The binder covers a patch of β-strands and neighbouring loops on the cyanophage baseplate Pam3 plug gp18 domain-containing protein.

Target sequence: MGISTIPLRAIASQSVNVILAGQPCTIDLRQRGGRQYLSLSLNGTPICQGVLLVNRSAIVRAAYTGFIGDIAVIDTQGDDAPEYTGWGTRWFLAFNDAV

The starting antibody Fv: VH: QVQLQESGPGLVKPSETLSLTCTVSGGGSDIGKFDWGWIRQPPGKGLEWIGSIDKKGRTNYNPSLKSRVTISVDTSKNQFSLKMNSMTAADTAVYYCARLFSVLLKTDYEGKNTLVDYWGQGTLVTVSS VL: QSALTQPPSVSGAPGQRVAISCTGSSANIGPEKYVHWYQQLPRTAPKLLIYGNELRYSGVPDRFSGSQSGTSASLVITGLQPEDEADYFCQSTDKNTGRLVFGTGTKVTVL

Predicted complex (target, then binder):
């Protein structure tokens, strides 16, 4: 049990394939209008698409999707939405397997 | 969670063909969405990759075994299989089926970074008269 | 196909730190050629421990850590526990062939 950080680069758009609580996931981040949006797929199946990222808000939120845990942005320096230049220094994408 | 279970004979005579099946079940078990592999381990020794089959049906085999190995998928039974011809005593090993996952931590490429995220329990195959 | 090279064994007392090296060619280990680590307890199947050089698989304690530099990778266990006594294998994917390449294996003994 615990919280882990999903590794991101400080770039505007990226896609990562990682394993979260034994679940193979693709996370796609895209920049639009100065804001960061997240899409998540589990085992190749979309779970959520184009979720606007804000601080400390659970992204998946619904156990009925079959997804174990949840993802949230953590601002370590305030209460602001993530800016891509700050991934890995100010803003972190966290996974919690206990939700 | 996904579960992998090997089935097949534990004893094979020299020169005969080994036939093993891996049955995939549980959550995240759609065989068509992943790559699959076979790995063996002689008693008391290390792991040897036998080969893999990707989600498009393309195979990739260990060159030292390539002439003797066939890996195939049966999507209707959610199973994949290993056949290995011309077995010898040197082929005695625990055989594992495996689910393969390709890690991507950089957005622009290209070489696969494949791992085994789930292993079967393993089945000992002994080659003996 | 070449195996990745690991020491045959390492040992430590409970609470100590041990490190396991894994060395390969530039086709097997290097930038964007990630190393994964498996733990194999006696008479069991291997299980994924560390992947992508340094990412812990689910349920793996933070006393396990991984790193990669040049054509080498390292698995470090701090606070060594009796249950860590196992065989450990590194693994990469050959850039040229797409084939899985396993390390020679390291037995960790807890004294």

All structures and outcomes here are computed, and none has been checked by experiment. Numbering runs sequentially along each chain. Binder residues are marked heavy or light, and all others belong to the target.

## Mutant 1

Problem: What do heavy K33R, F34Y and Y118R do to the starting design?

Solution: They are predicted to destabilize the complex greatly. Originally, heavy Lys33 hydrogen-bonds to Thr45, heavy Phe34 rests against Pro24 and Asn43, and heavy Tyr118 bonds to the Gly22 backbone. The mutant cannot be placed reliably, so which change matters is unclear. The start remains the running best.

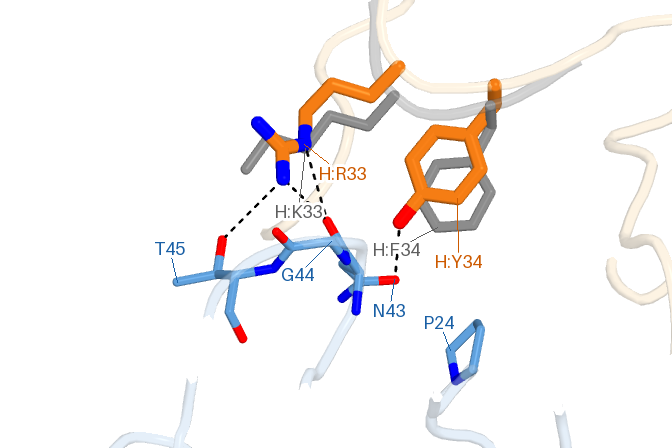
Heavy K33R and F34Y near Pro24, Asn43 and Thr45, with old side chains gray, new ones orange and target residues blue. Here and below, any dashes link polar atoms that lie close in one sampled model; the text goes by what most predictions agree on, which may be fewer bonds.

## Mutant 2

Problem: How does heavy D117L, in CDR-H3, fare?

Solution: Predicted affinity rises, making this the running best. The aspartate only grazes Ile19 and Pro24, whereas leucine packs against both, probably because a nonpolar side chain suits them better than a charge. Heavy Arg99 also gains a hydrogen bond to Asn43, while heavy Phe34 leaves Pro24 and heavy Leu115 leaves Ile19.

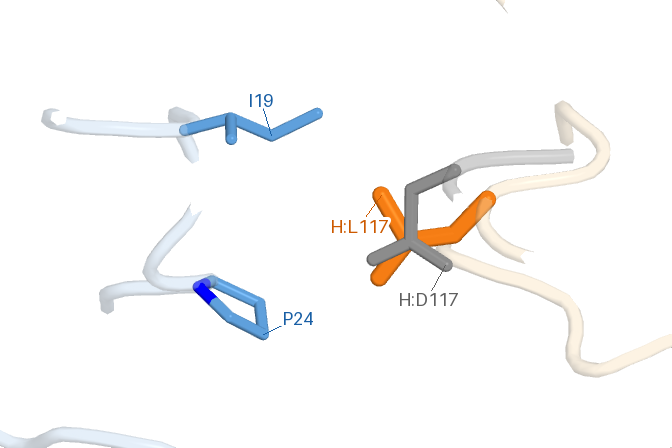
Heavy D117L beside Ile19 and Pro24.

## Mutant 3

Problem: What follows from heavy L105R, T107E and L117K with light Y51P?

Solution: Predicted affinity falls sharply, and the set is dropped. No dependable structure emerges. Plausibly, lysine is a poor replacement for heavy Leu117 against Ile19 and Pro24, and proline cannot reproduce the hydrogen bond from light Tyr51, a framework residue, to the Ile19 backbone.

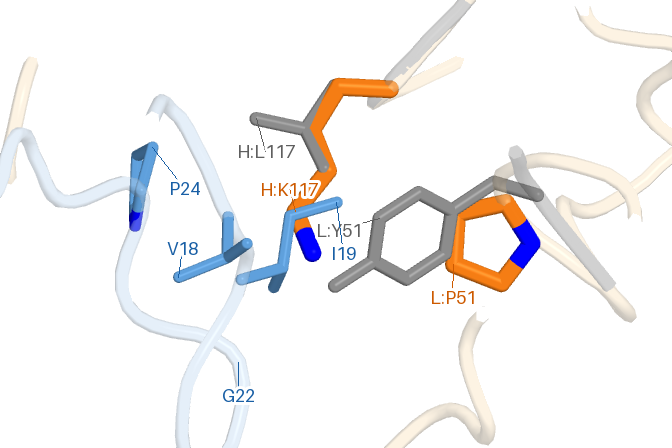
Heavy L117K and light Y51P, laid onto the earlier pose near Ile19 and Pro24.

## Mutant 4

Problem: What happens with heavy D108T and light Y57R?

Solution: The pair is predicted to impair binding severely and is discarded. Heavy Asp108 has no lasting target contact, but light Tyr57, in CDR-L2, lies against Ile19 and Gly22. A charge beside that nonpolar surface is the likelier cause, though the mutant's placement is uncertain.

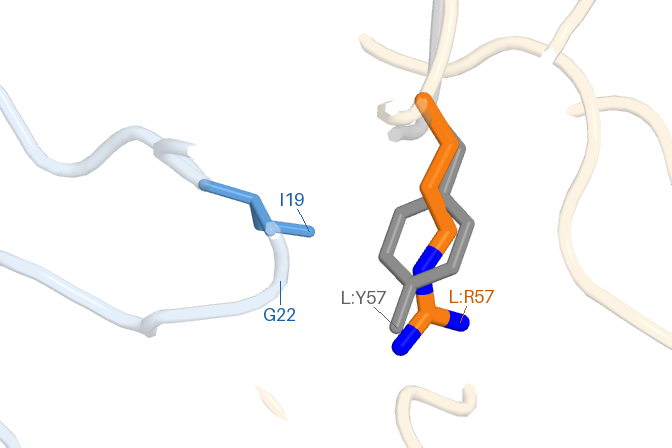
Light Y57R beside Ile19 and Gly22.

## Mutant 5

Problem: How do heavy F101A and light Y57F affect the complex?

Solution: They are predicted to destabilize it strongly and are not kept. Heavy Phe101, in CDR-H3, spans Asn17, Val18, Ile19 and Pro24. Losing its ring probably costs more than losing the hydroxyl of light Tyr57, but no reliable pose confirms this.

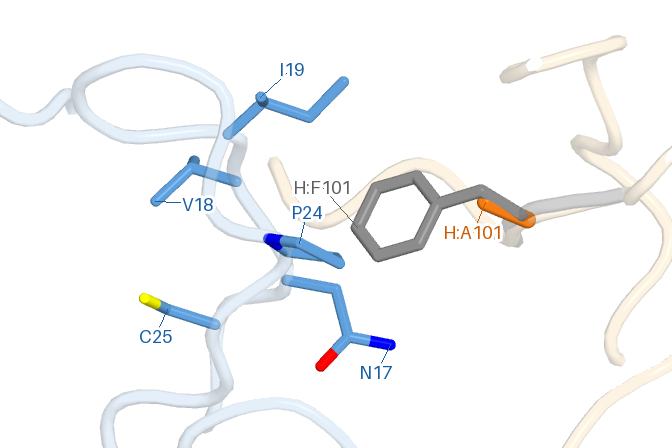
Heavy F101A, overlaid on the earlier pose by Asn17, Val18, Ile19 and Pro24.

## Mutant 6

Problem: What does heavy L104N, in CDR-H3, do?

Solution: Predicted affinity holds about level, so the running best stands. Leucine touches Ser15 and Asn17 and pairs backbone to backbone with Asn17. Asparagine keeps that pairing, contacts Val16 and Asn17, and adds hydrogen bonds to the Ser15 and Asn17 backbones. Heavy Asp108 also gains a salt bridge with Arg9. The cost of stripping water from these polar groups may offset the new bonds.

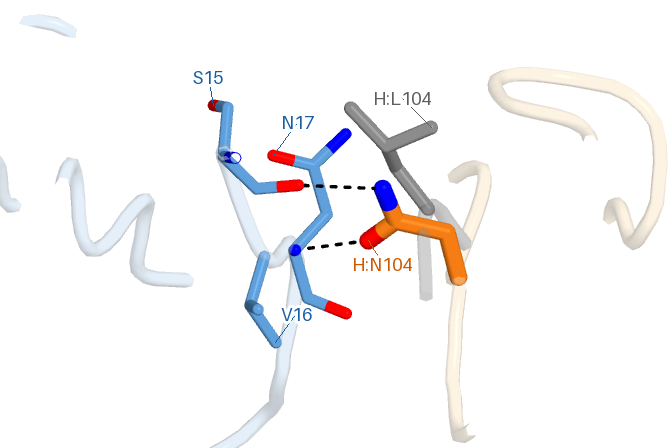
Heavy L104N alongside Ser15, Val16 and Asn17.

## Mutant 7

Problem: And the neighbouring substitution, heavy V103M?

Solution: It is predicted to impair binding greatly, so valine stays. Heavy Val103 only brushes Asn17, and the mutant has no trustworthy pose, so contacts do not explain the loss. A short, branched side chain may help shape the loop.

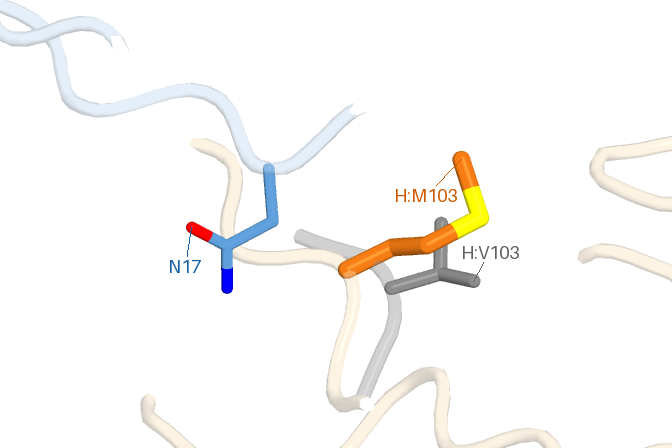
Heavy V103M near Asn17.

## Mutant 8

Problem: What is the effect of heavy T107I, in CDR-H3?

Solution: Predicted affinity falls, and threonine is retained. Both side chains lie against Gln14. Isoleucine is larger and lacks the hydroxyl, but the contacts reveal no reason for the decline.

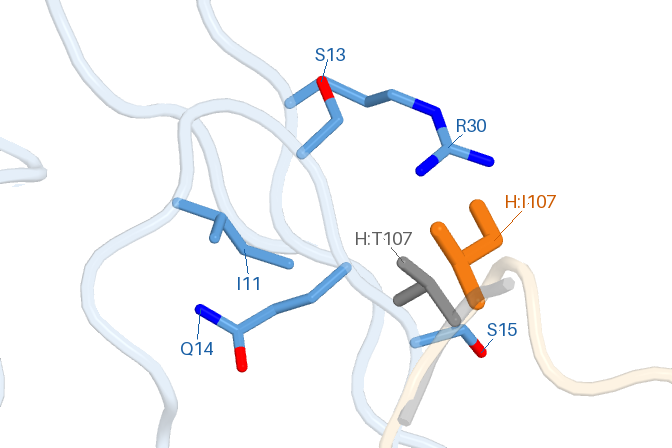
Heavy T107I near Ser13, Gln14 and Ser15.

## Mutant 9

Problem: How do heavy L104Q, T107I and L117A fare together?

Solution: They are predicted to destabilize the complex markedly and are set aside. The mutant's position is unresolved. Heavy T107I is already unfavorable alone, and alanine probably cannot cover Ile19 and Pro24 as heavy Leu117 does.

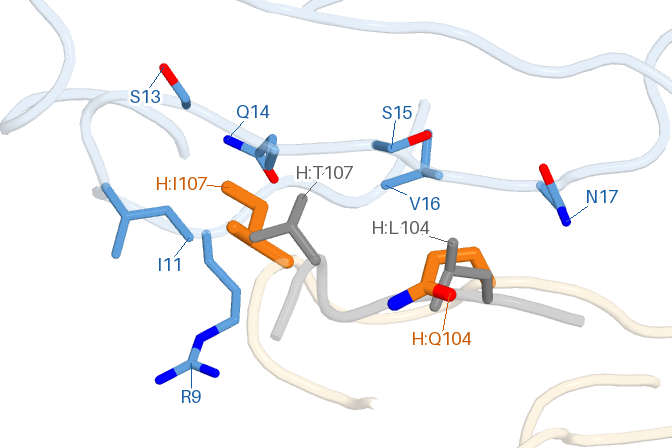
Heavy L104Q and T107I, laid onto the earlier pose near Gln14, Ser15 and Asn17.

## Mutant 10

Problem: What comes of heavy F34Y with heavy F101L?

Solution: Predicted affinity falls steeply, and neither is kept. Tyrosine adds a hydroxyl where heavy Phe34 meets Asn43, while leucine replaces the broad ring lying across Asn17, Val18, Ile19 and Pro24. Without a credible pose, either could be responsible.

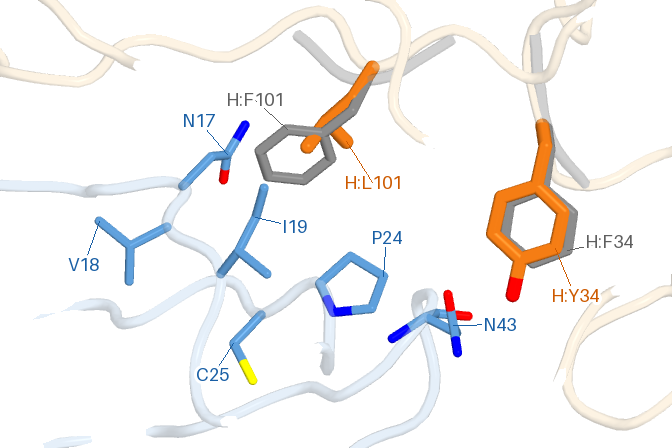
Heavy F101L and F34Y, overlaid on the earlier pose by Ile19, Pro24 and Asn43.

## Mutant 11

Problem: What do heavy S102N and light Y57M bring?

Solution: They are predicted to improve binding, and both join the running best. Heavy Asn102 preserves serine's backbone hydrogen bond to Asn17. Light Met57 gives up Gly22 but stays on Ile19, which heavy Leu115 now touches again. Flexible, nonpolar methionine may fit Ile19 better, although neither substitution is tested alone.

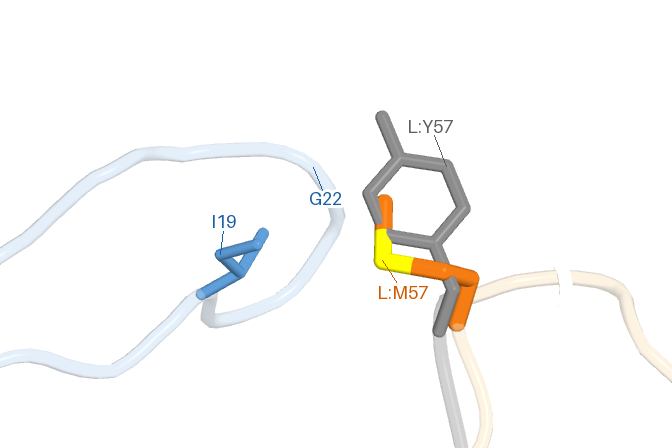
Light Y57M beside Ile19 and Gly22.

## Mutant 12

Problem: How does the complex respond to heavy F101D, L105G and Y118R?

Solution: The trio is predicted to destabilize it severely and is rejected. Heavy Leu105 and heavy Tyr118 make only glancing contacts, so suspicion falls on exchanging the ring of heavy Phe101 for a charge beside Val18, Ile19 and Pro24. The new contacts cannot be determined.

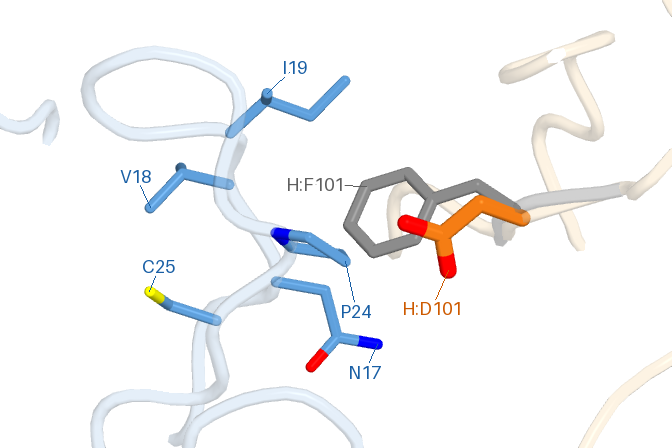
Heavy F101D, laid onto the earlier pose near Val18, Ile19 and Pro24.

## Mutant 13

Problem: What about heavy T107V, E110T and L117I with light L55Q?

Solution: Predicted affinity rises, and all four carry forward. The binder shifts position. Heavy Val107 meets Pro7 and Arg9, where threonine had no persistent contact, and heavy Ile117 still covers Ile19 and Pro24. Light Gln55 loses leucine's contact with Pro7, and heavy position 110 remains without a steady partner.

Elsewhere, heavy Val2 reaches Asn43, heavy Phe34 reaches Gly44 and heavy Val103 reaches Val18. Heavy Leu104 stops packing against Ser15 and Asn17, and heavy Lys106 leaves Arg9. The gain may reflect this whole rearrangement.

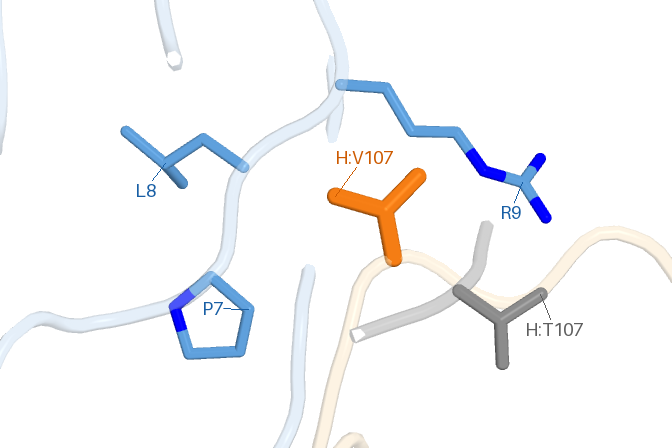
Heavy T107V near Pro7 and Arg9, with the old binder laid onto the new pose.

## Mutant 14

Problem: What results from heavy S29G, L104N and D108E?

Solution: Predicted binding is essentially unchanged, and the running best stays. Heavy Asn104 trades leucine's Pro7 contact for packing and an extra hydrogen bond at Asn17. However, heavy position 108 loses its backbone bond to Arg9, and heavy Val103 leaves Val18 and Ile19, so gains and losses may cancel. Heavy position 29 has no stable contact either way.

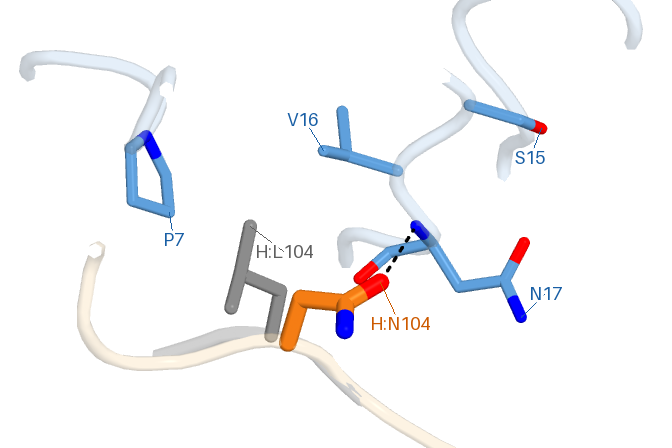
Heavy L104N near Pro7, Val16 and Asn17.

## Mutant 15

Problem: How do heavy F101Y, V103T and L105T perform?

Solution: They are predicted to impair binding heavily and are dropped. Each adds a hydroxyl to CDR-H3, where heavy Phe101 and heavy Val103 both touch Val18 and Ile19. Burying polar groups there may be costly, though the mutant's structure is too uncertain to show it.

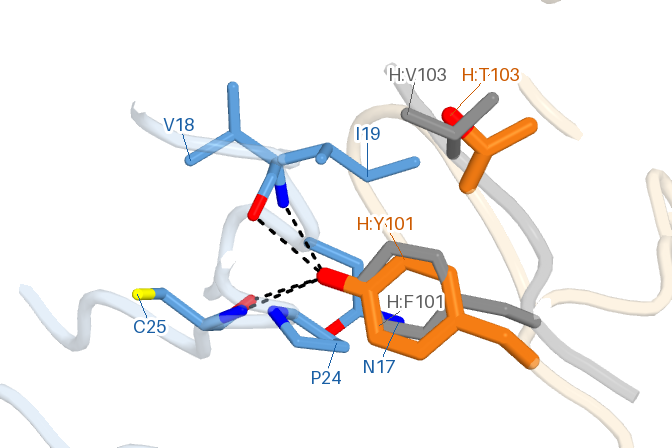
Heavy F101Y and V103T by Val18, Ile19 and Pro24.

## Mutant 16

Problem: What do heavy F34Y, L105W and I117F do?

Solution: Predicted affinity falls a long way, leaving the running best in place. All three add bulk: at heavy Phe34 by Asn43 and Gly44, at heavy Leu105 near Pro7, and at heavy Ile117 against Ile19 and Pro24. Crowding is plausible, but there is no firm pose to inspect.

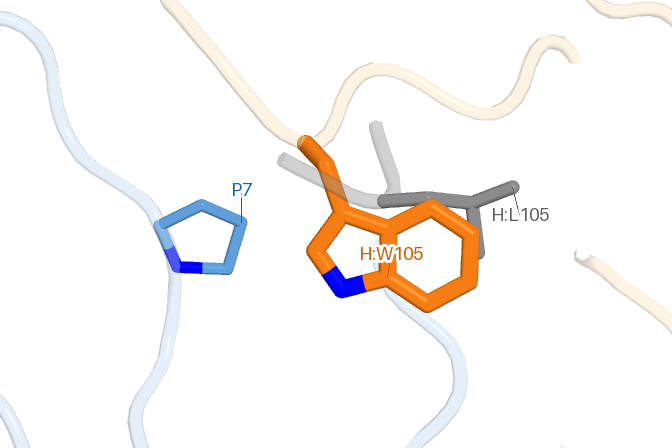
Heavy L105W, overlaid on the earlier pose near Pro7.

## Mutant 17

Problem: What happens with heavy F34L and L104N plus light N28L?

Solution: They are predicted to stabilize the complex, and all are kept. Heavy Leu34, in CDR-H1, holds Asn43 but loses Gly44. Heavy Asn104 again exchanges Pro7 for closer engagement of Asn17, and light position 28, in CDR-L1, has no steady contact before or after. Packing is lost between heavy Val103 and Val18, heavy Ile117 and Ile19, and heavy Tyr118 and Asn43. These contacts do not clearly explain the gain, especially as heavy L104N alone was neutral earlier.

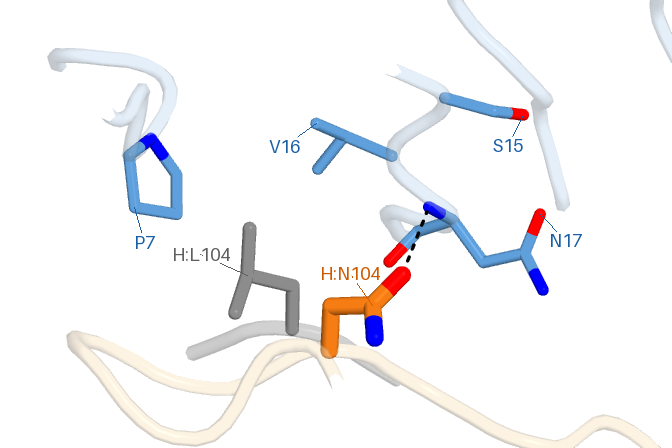
Heavy L104N beside Pro7, Val16 and Asn17.

## What the target wants

Mutant 17 is the overall best, with a confidently modelled interface and predicted binding far better than the start. It carries heavy F34L, S102N, L104N, T107V, E110T and D117I, with light N28L, L55Q and Y57M.

Final sequence: VH: QVQLQESGPGLVKPSETLSLTCTVSGGGSDIGKLDWGWIRQPPGKGLEWIGSIDKKGRTNYNPSLKSRVTISVDTSKNQFSLKMNSMTAADTAVYYCARLFNVNLKVDYTGKNTLVIYWGQGTLVTVSS VL: QSALTQPPSVSGAPGQRVAISCTGSSALIGPEKYVHWYQQLPRTAPKLLIYGNEQRMSGVPDRFSGSQSGTSASLVITGLQPEDEADYFCQSTDKNTGRLVFGTGTKVTVL

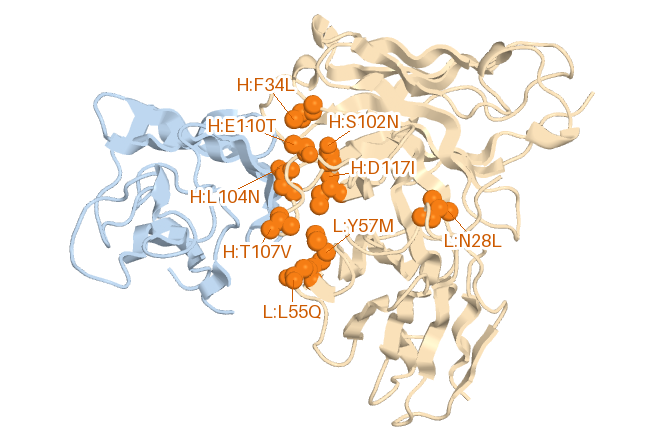
The whole final complex, with the target pale blue, the binder pale orange and side chains that differ from the start as orange spheres.

The predictions favor nonpolar cover over Ile19 and Pro24: phenylalanine at heavy 101, leucine or isoleucine at heavy 117, and light Tyr51 and light Met57 against Ile19, with light Ser58 on Ala21. Heavy D117L is the only gain traced to a single substitution.

They also favor designs that keep backbone hydrogen bonds from heavy 102 and 104 to Asn17, with either leucine or asparagine tolerated at heavy 104. Around Asn43, the best design combines packing by heavy Val2 and heavy Leu34 with hydrogen bonds from heavy Arg99 and heavy Tyr118.

The clearest substitutions to avoid are heavy V103M and, less severely, heavy T107I. The predictions also disfavor replacing heavy Phe101, placing tyrosine at heavy 34, or introducing charge beside Ile19 and Pro24, although those losses all come from combined substitutions.